Mutating a nanobody against an ABM domain-containing protein

The starting design is a 119-residue nanobody (VHH), and the modelling finds no reliable placement for it on its target, an ABM domain-containing protein. All structures and binding effects here are computed rather than measured, so experiments might show something different.

Target sequence: MDVSVYTLGIWLVKPGHEDDFVKAWKDMADRTHKDYPGGRGLLMRDRDVPNRFISTGPWASLEQVEQWRASAAFTEGLASVRDIIEHFEPHTLDEAATIG

Starting nanobody: QVQLVESGGGLVQAGGSLRLSCTASGRTSSIYSMAWFRQAPGKEREFLATVIWSGGRAYYMDSVKGRFTISRDKGKNTVYLQMDSLKPEDTAVYYCTATDESSLYKQYWGQGTQVTVSS

Modelled complex:
Amino acid sequence: MDVSVYTLGIWLVKPGHEDDFVKAWKDMADRTHKDYPGGRGLLMRDRDVPNRFISTGPWASLEQVEQWRASAAFTEGLASVRDIIEHFEPHTLDEAATIG
Amino acid sequence: QVQLVESGGGLVQAGGSLRLSCTASGRTSSIYSMAWFRQAPGKEREFLATVIWSGGRAYYMDSVKGRFTISRDKGKNTVYLQMDSLKPEDTAVYYCTATDESSLYKQYWGQGTQVTVSS
């Protein structure tokens, strides 16, 4: 897949709800992958701030990201975690440099 | 805290056209997108089209692409659905939605407006 753009989310989860968040995020990601099968998402947990997570995924186009953020997969996915997160900071990013 | 009011539904003969409108009020400054869904009796709610609020880019399901056009007027906080070449299978309640970025993409729904296409 030719990757044109990346999404990144910074999530602050209510303490004690981290396992529930990971399950809900995975469920949202699985639904997203069904509609947009070309990308692989990753959810990473901050080692220093145990209730902070960073999600990222590659996308073929900005248009796909826009369509996804307006989609049921994204809006319902966020609804499923709204009560267990304190903060969500979404980003849409261009590649600035690579190595390897 | 976004309220949505749809209008423009009604009865139309097959092959005809209708234009639906939906006006957003309340806390509208962070609307990310507005969209149209429909639900026919006994069927699941179906996404039709969305428009991204800032740039106006539109996305359509294949089933309506070429026949339906979504557009928006930011000054009036209004989204439109122009429906052409209507078919009896387009008969449904049509719902307007708005997705609010500042509330973690919470989706607000209108009351719906009935569209009936007779053969």

Residues are numbered sequentially along each chain, not by an antibody scheme.

Round 1. If Y59N is engineered into the binder's CDR2, the target is predicted to find it a looser partner. An aromatic ring gives way to a small amide, but neither version has a dependable pose, so contacts cannot explain the loss. The starting design stays.

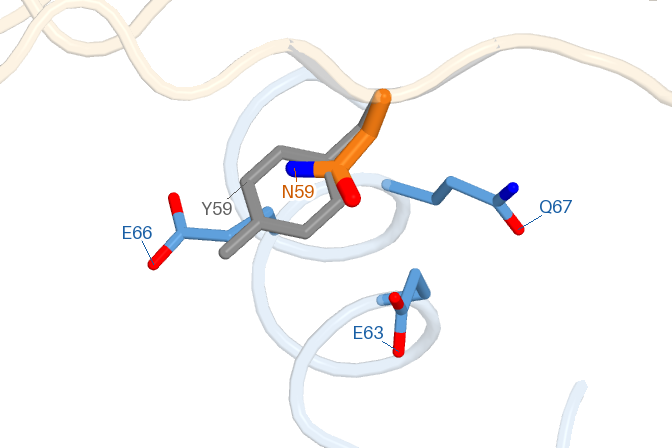
Y59N near target E63, E66 and Q67, with the old binder laid onto the new pose, the old side chain gray, the new one orange and target residues blue. Dashes in these pictures mark polar contacts in a single prediction; the description keeps to bonds found in a majority of the models.

Round 2. The predicted outcome of T99I with Y105W, both in CDR3, is a large gain in binding. The previously unplaced binder now has a defined pose. Its I99 rests on target helix residues A70 and T75, while W105 lies against target R69, F74, F88 and P90 and hydrogen-bonds through its backbone to R82. Both mutations add nonpolar surface, which plausibly suits this largely hydrophobic patch, though neither can be credited alone. The pair is carried forward.

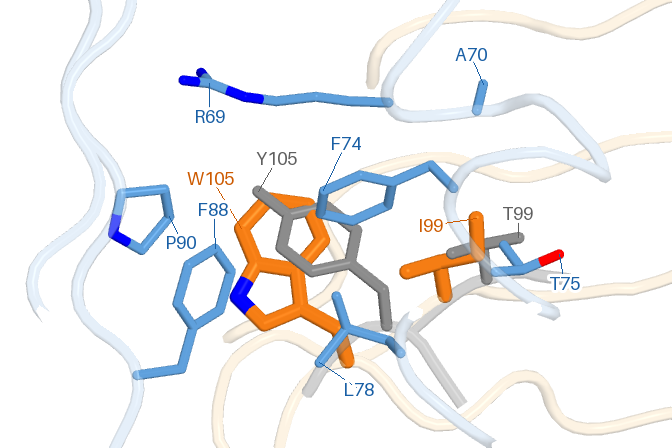
T99I and Y105W with target R69, A70, F74, T75, L78, F88 and P90.

Round 3. Following I99W, modelled binding is sharply reduced. Isoleucine sits against target A70 and T75, whereas the tryptophan variant cannot be placed reliably. The indole is probably too bulky for the space beside the helix. The binder keeps I99.

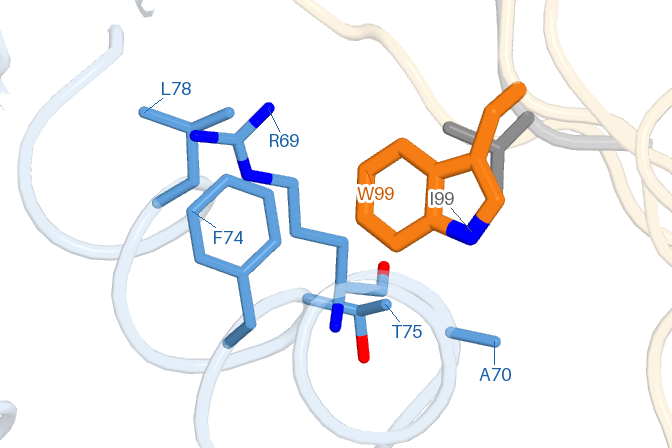
I99W with target R69, A70, F74, T75 and L78.

Round 4. Predicted affinity class for Y59L: compromised. In the best design so far, Y59 lies along target E63, E66 and Q67 and hydrogen-bonds to E66. Leucine still touches both glutamates but loses Q67 and the hydrogen bond. Elsewhere, binder F47 and R57 pick up target A70 and L62 respectively, while binder T50 leaves A70 and I99 leaves A70 and T75. The tyrosine may therefore help seat the wider interface, and it is retained.

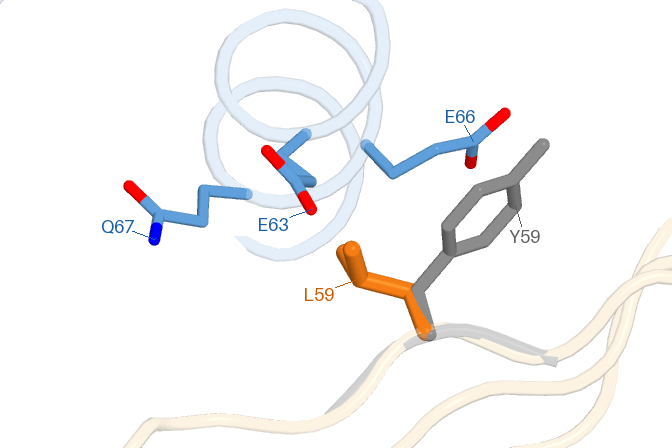
Y59L beside target E63, E66 and Q67, with the old binder laid onto the new pose.

Round 5. Taken on its own, Y32E appears to strongly disfavor binding in the model. The CDR1 tyrosine leans on target R69, and with glutamate the pose becomes uncertain. An acid might seem a natural partner for arginine, but the result suggests that a broad ring against that side chain is worth more. Y32 stays.

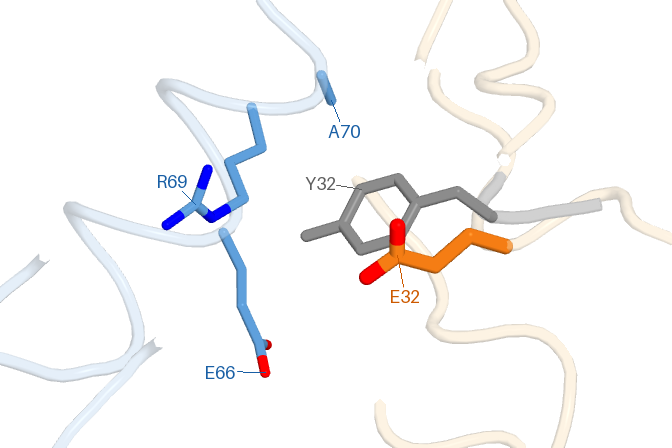
Y32E with target E66, R69 and A70.

Round 6. With W105Q engineered into the binder, the target is expected to find it a far looser partner. Tryptophan spans target R69, F74, F88 and P90, with a backbone hydrogen bond to R82, while glutamine yields no settled pose. A flexible polar amide presumably cannot cover this patch as an indole does. W105 is kept.

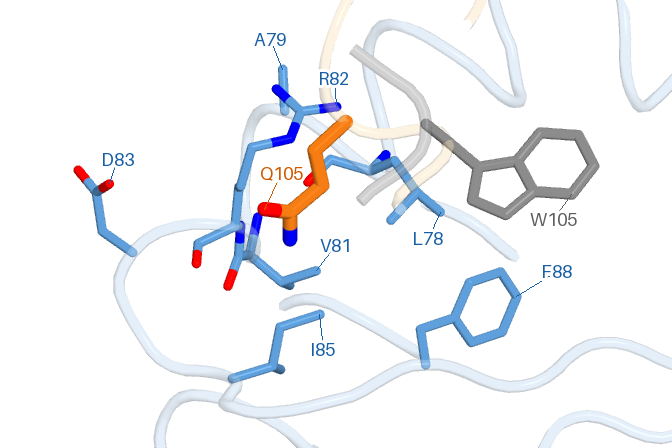
W105Q laid onto the earlier design's pose, with target residues including L78, R82, I85 and F88.

Round 7. The computed outcome of I99P is a large loss of binding. The fit against target A70 and T75 gives way to an unresolved placement. Proline has less reach than isoleucine, restricts the backbone and lacks an amide hydrogen, any of which could disturb the base of CDR3. The mutation is dropped.

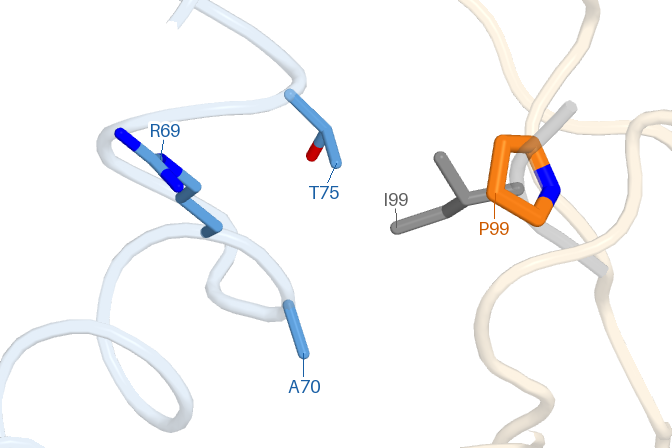
I99P laid onto the earlier design's pose, with target R69, A70 and T75.

Round 8. Following L104F, predicted binding falls steeply. This CDR3 leucine contacts target R82, I85 and H87, and its backbone hydrogen-bonds to R82. With phenylalanine, no trustworthy pose emerges. Both side chains are hydrophobic, so size or shape is the likelier problem. L104 remains.

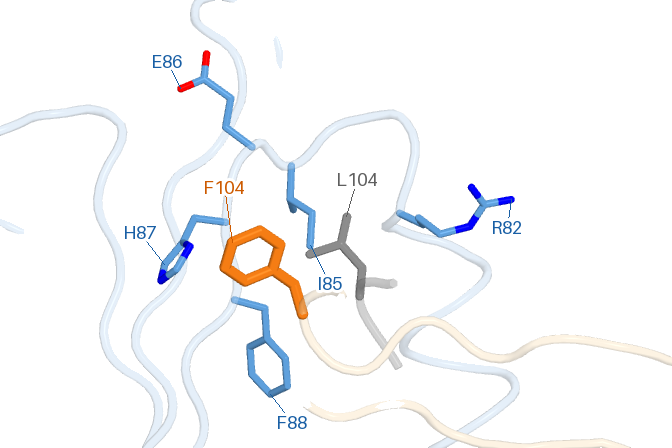
L104F with target R82, I85, E86, H87 and F88.

Round 9. Predicted affinity class for Y59K with Q107N: severely compromised. Beforehand, binder Y59 covers target E63, E66 and Q67 and hydrogen-bonds to E66, while binder Q107 only grazes target T75. The double mutant has no clear position. Losing the tyrosine is the more plausible cause, even though lysine complements the nearby acids in charge, but the two effects are not separated. Neither mutation is kept.

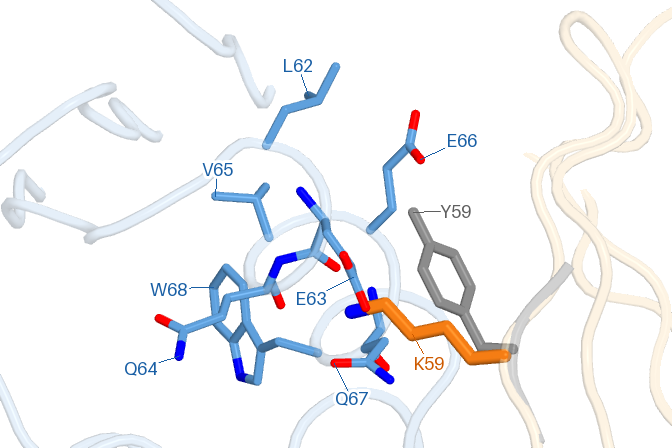
Y59K laid onto the earlier design's pose, with target residues L62 through W68.

Round 10. Taken on its own, G55N appears to favor binding in the model. Glycine at this CDR2 position makes no consistent contact, whereas asparagine hydrogen-bonds to target E66. Binder T50 loses its contact with target A70, and the W105 backbone loses its bond to target R82. The new pairing of amide and carboxylate seems to outweigh both losses, and N55 joins the best design so far.

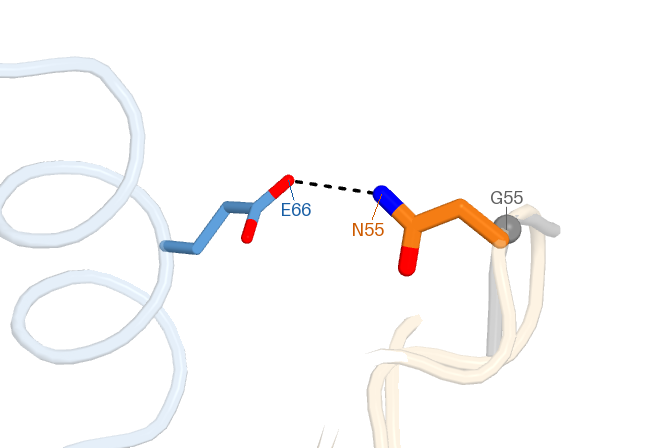
G55N with target E66.

Round 11. If Y32N and L104Y are introduced together, the target is predicted to find the binder a much looser partner. In the best design so far, Y32 rests on target R69 and A70 and hydrogen-bonds to the backbone of E66. Binder L104 lies against target R82 and I85, with a backbone bond to R82. Changing both leaves the pose undetermined, and this round cannot apportion the loss. Both mutations are discarded.

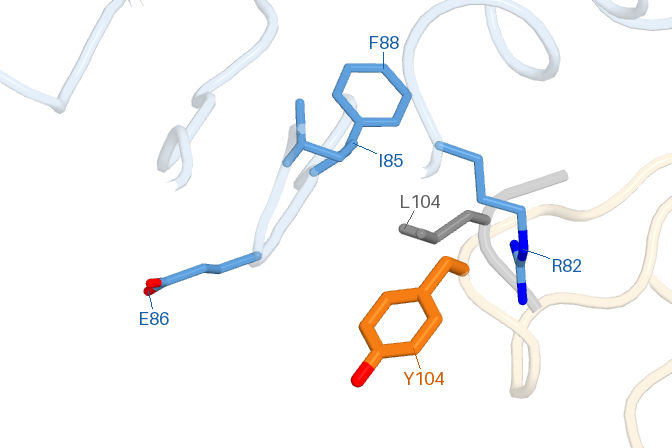
L104Y with target R82, I85, E86 and F88.

Round 12. The modelled outcome of I99F is a heavy loss of binding. Isoleucine fits against target A70 and T75, but phenylalanine gives no credible placement. Taken with the tryptophan and proline results, this suggests that the position needs a compact branched side chain on an ordinary backbone, and that hydrophobicity alone is not enough. I99 stays.

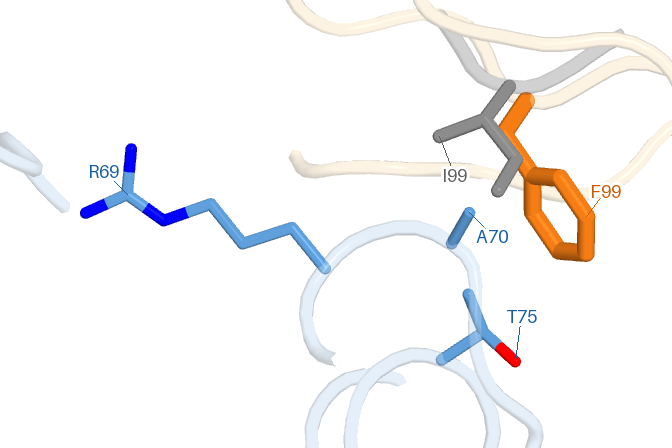
I99F with target R69, A70 and T75.

Round 13. Following R57E, computed binding is greatly reduced. The CDR2 arginine forms a salt bridge with target E66, and reversing its charge leaves the binder without a reliable pose. The likely reason is that an attraction is lost and an acid now faces an already acidic stretch of helix. R57 is retained.

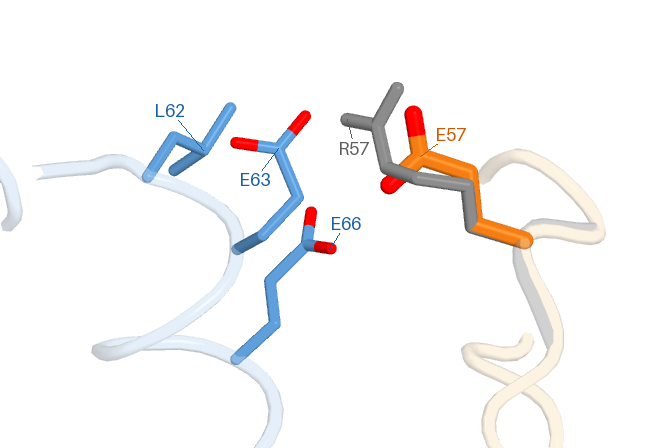
R57E laid onto the earlier design's pose, with target L62, E63 and E66.

Round 14. Predicted affinity class for R57Y with L104E: compromised. The binder shifts on the target. Its residue 57 trades the salt bridge with target E66 for packing against Q67 and A70, while residue 104 leaves target R82 and I85 to touch and hydrogen-bond to H87. Binder F37 gains target T75 and binder F47 gains A72 and T75, but Y59 loses its hold on target E63 and E66. The new contacts apparently fail to repay the old ones. Neither mutation can be blamed alone, and neither is carried forward.

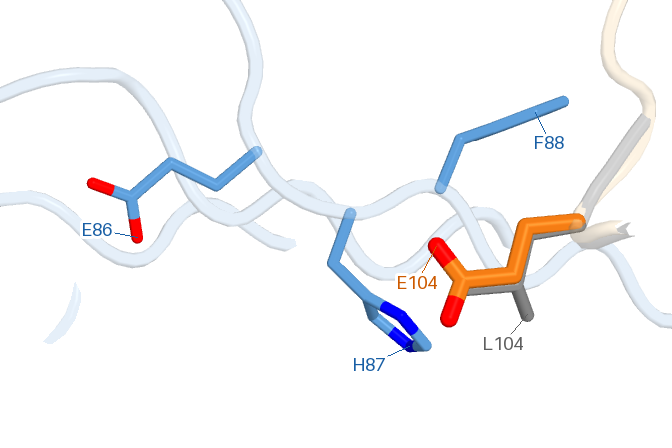
L104E beside target E86, H87 and F88, with the old binder laid onto the new pose.

Round 15. Taken on its own, L104D appears to weaken predicted binding greatly. Aspartate keeps the backbone bond to target R82, but exchanges leucine's packing against R82 and I85 for contact and a hydrogen bond with H87. Binder T50 also regains target A70, and the W105 backbone again bonds to R82. Extra hydrogen bonds seem a poor substitute for the nonpolar fit, perhaps because stripping water from a carboxylate is costly. L104 stays.

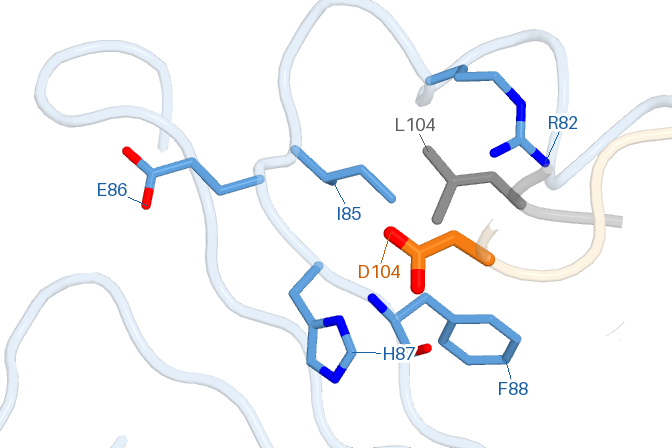
L104D with target R82, I85, E86, H87 and F88.

Round 16. If L104Y alone is engineered into the binder, the target is expected to find it a far looser partner. Tyrosine lies on target H87, giving up the packing against R82 and I85 and the backbone bond to R82, while binder T50 recovers target A70. As with aspartate, reaching H87 does not seem to compensate for leaving R82 and I85. This mutation could by itself account for the loss in round 11, so the effect of Y32N remains unknown. Leucine is kept.

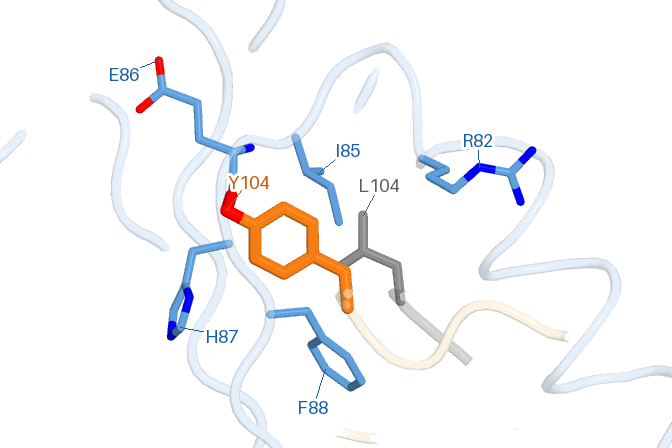
L104Y with target R82, I85, E86, H87 and F88.

Round 17. The predicted outcome of S33F is a large loss of binding. The CDR1 serine just brushes target A70, while phenylalanine presses against R69 and A70. Binder F47 gains target Q67 and A70, and the backbone of binder Y60 bonds to Q67. However, binder N55, R57 and Y59 all lose their polar links to target E66. The ring probably acts as a wedge that moves CDR2 off that glutamate. The mutation is dropped.

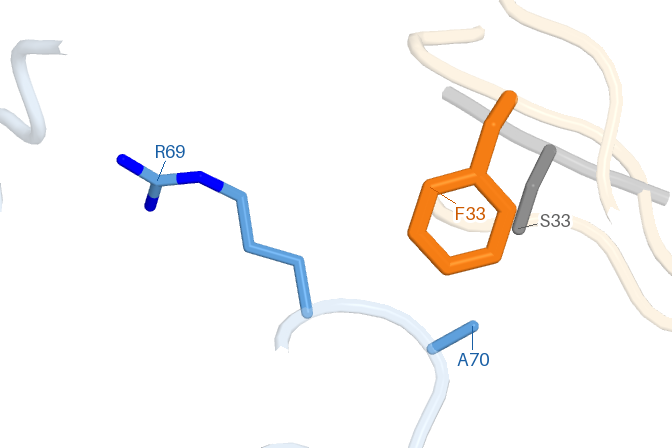
S33F with target R69 and A70.

Round 18. Following S33A, modelled binding is enhanced. Alanine, like serine, only skims target A70, so its own contacts do not explain the gain. Elsewhere, binder W105 acquires a hydrogen bond to the backbone of target R69, and removing the hydroxyl may allow this small adjustment. A33 enters the best design so far.

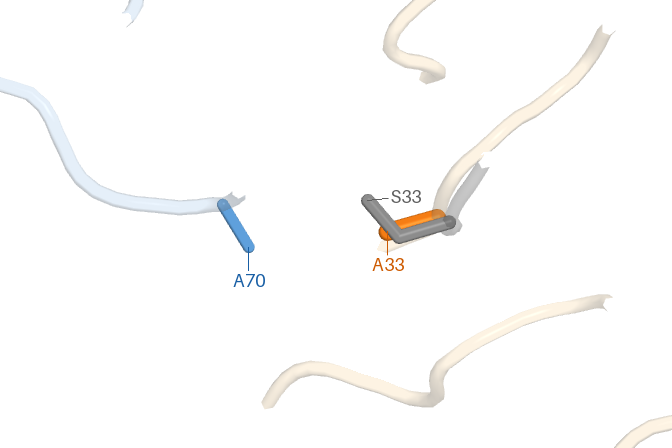
S33A with target A70.

Round 19. Predicted affinity class for R57Y: severely compromised. Arginine's salt bridge with target E66 is removed, and the tyrosine variant finds no convincing pose. Because a neutral replacement fares badly, as the acidic one does, the positive charge itself probably matters. The loss is milder in round 14, but that variant also carries L104E and S33 and sits differently. R57 stays.

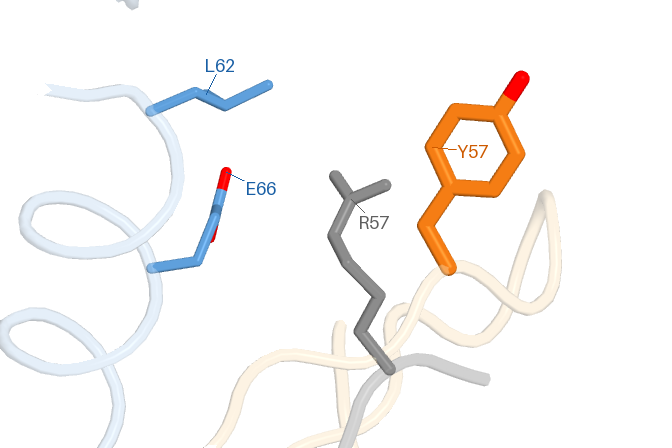
R57Y with target L62 and E66.

The best design overall comes from round 18 and carries S33A, G55N, T99I and Y105W. It is predicted to bind far better than the starting design, although its modelled interface is only moderately certain.

Final nanobody: QVQLVESGGGLVQAGGSLRLSCTASGRTSSIYAMAWFRQAPGKEREFLATVIWSNGRAYYMDSVKGRFTISRDKGKNTVYLQMDSLKPEDTAVYYCTAIDESSLWKQYWGQGTQVTVSS

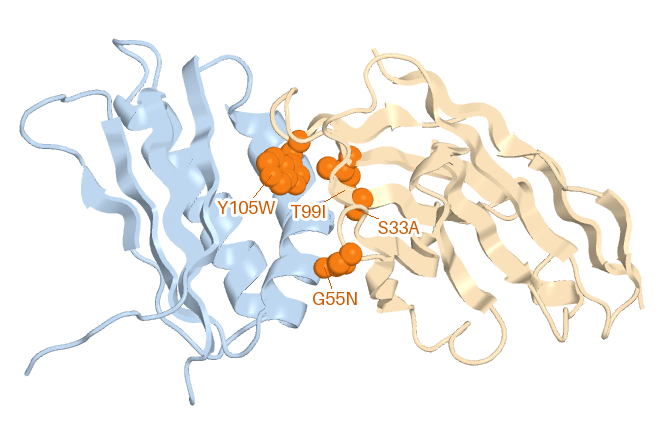
The whole final complex, with the target pale blue, the binder pale orange and the side chains that differ from the start as orange spheres.

The predictions favor a binder that holds two regions of this target. One is largely hydrophobic and is met by CDR3. It suits a large aromatic at binder position 105, where tryptophan covers target R69, F74, L78, F88 and P90 and bonds to the R69 backbone. Branched aliphatic side chains are favored nearby, with I99 against target A70 and T75 and L104 against target R82 and I85. The backbones of binder S103 and L104 add hydrogen bonds to R82.

The other region centres on target E66, which CDR2 surrounds with packing from I52, an amide hydrogen bond from N55, a salt bridge from R57 and a hydrogen bond from Y59, whose ring also covers target E63 and Q67. Between the two regions, the predictions favor an aromatic Y32 on target R69 and A70, next to a small alanine at binder position 33.

They disfavor aromatic rings at binder positions 33, 99 and 104, proline at 99, acids at 32, 57 and 104, and giving up R57, Y59 or W105. In these models, new contacts elsewhere do not make up for losing the polar links to target E66 or the packing against target R82 and I85.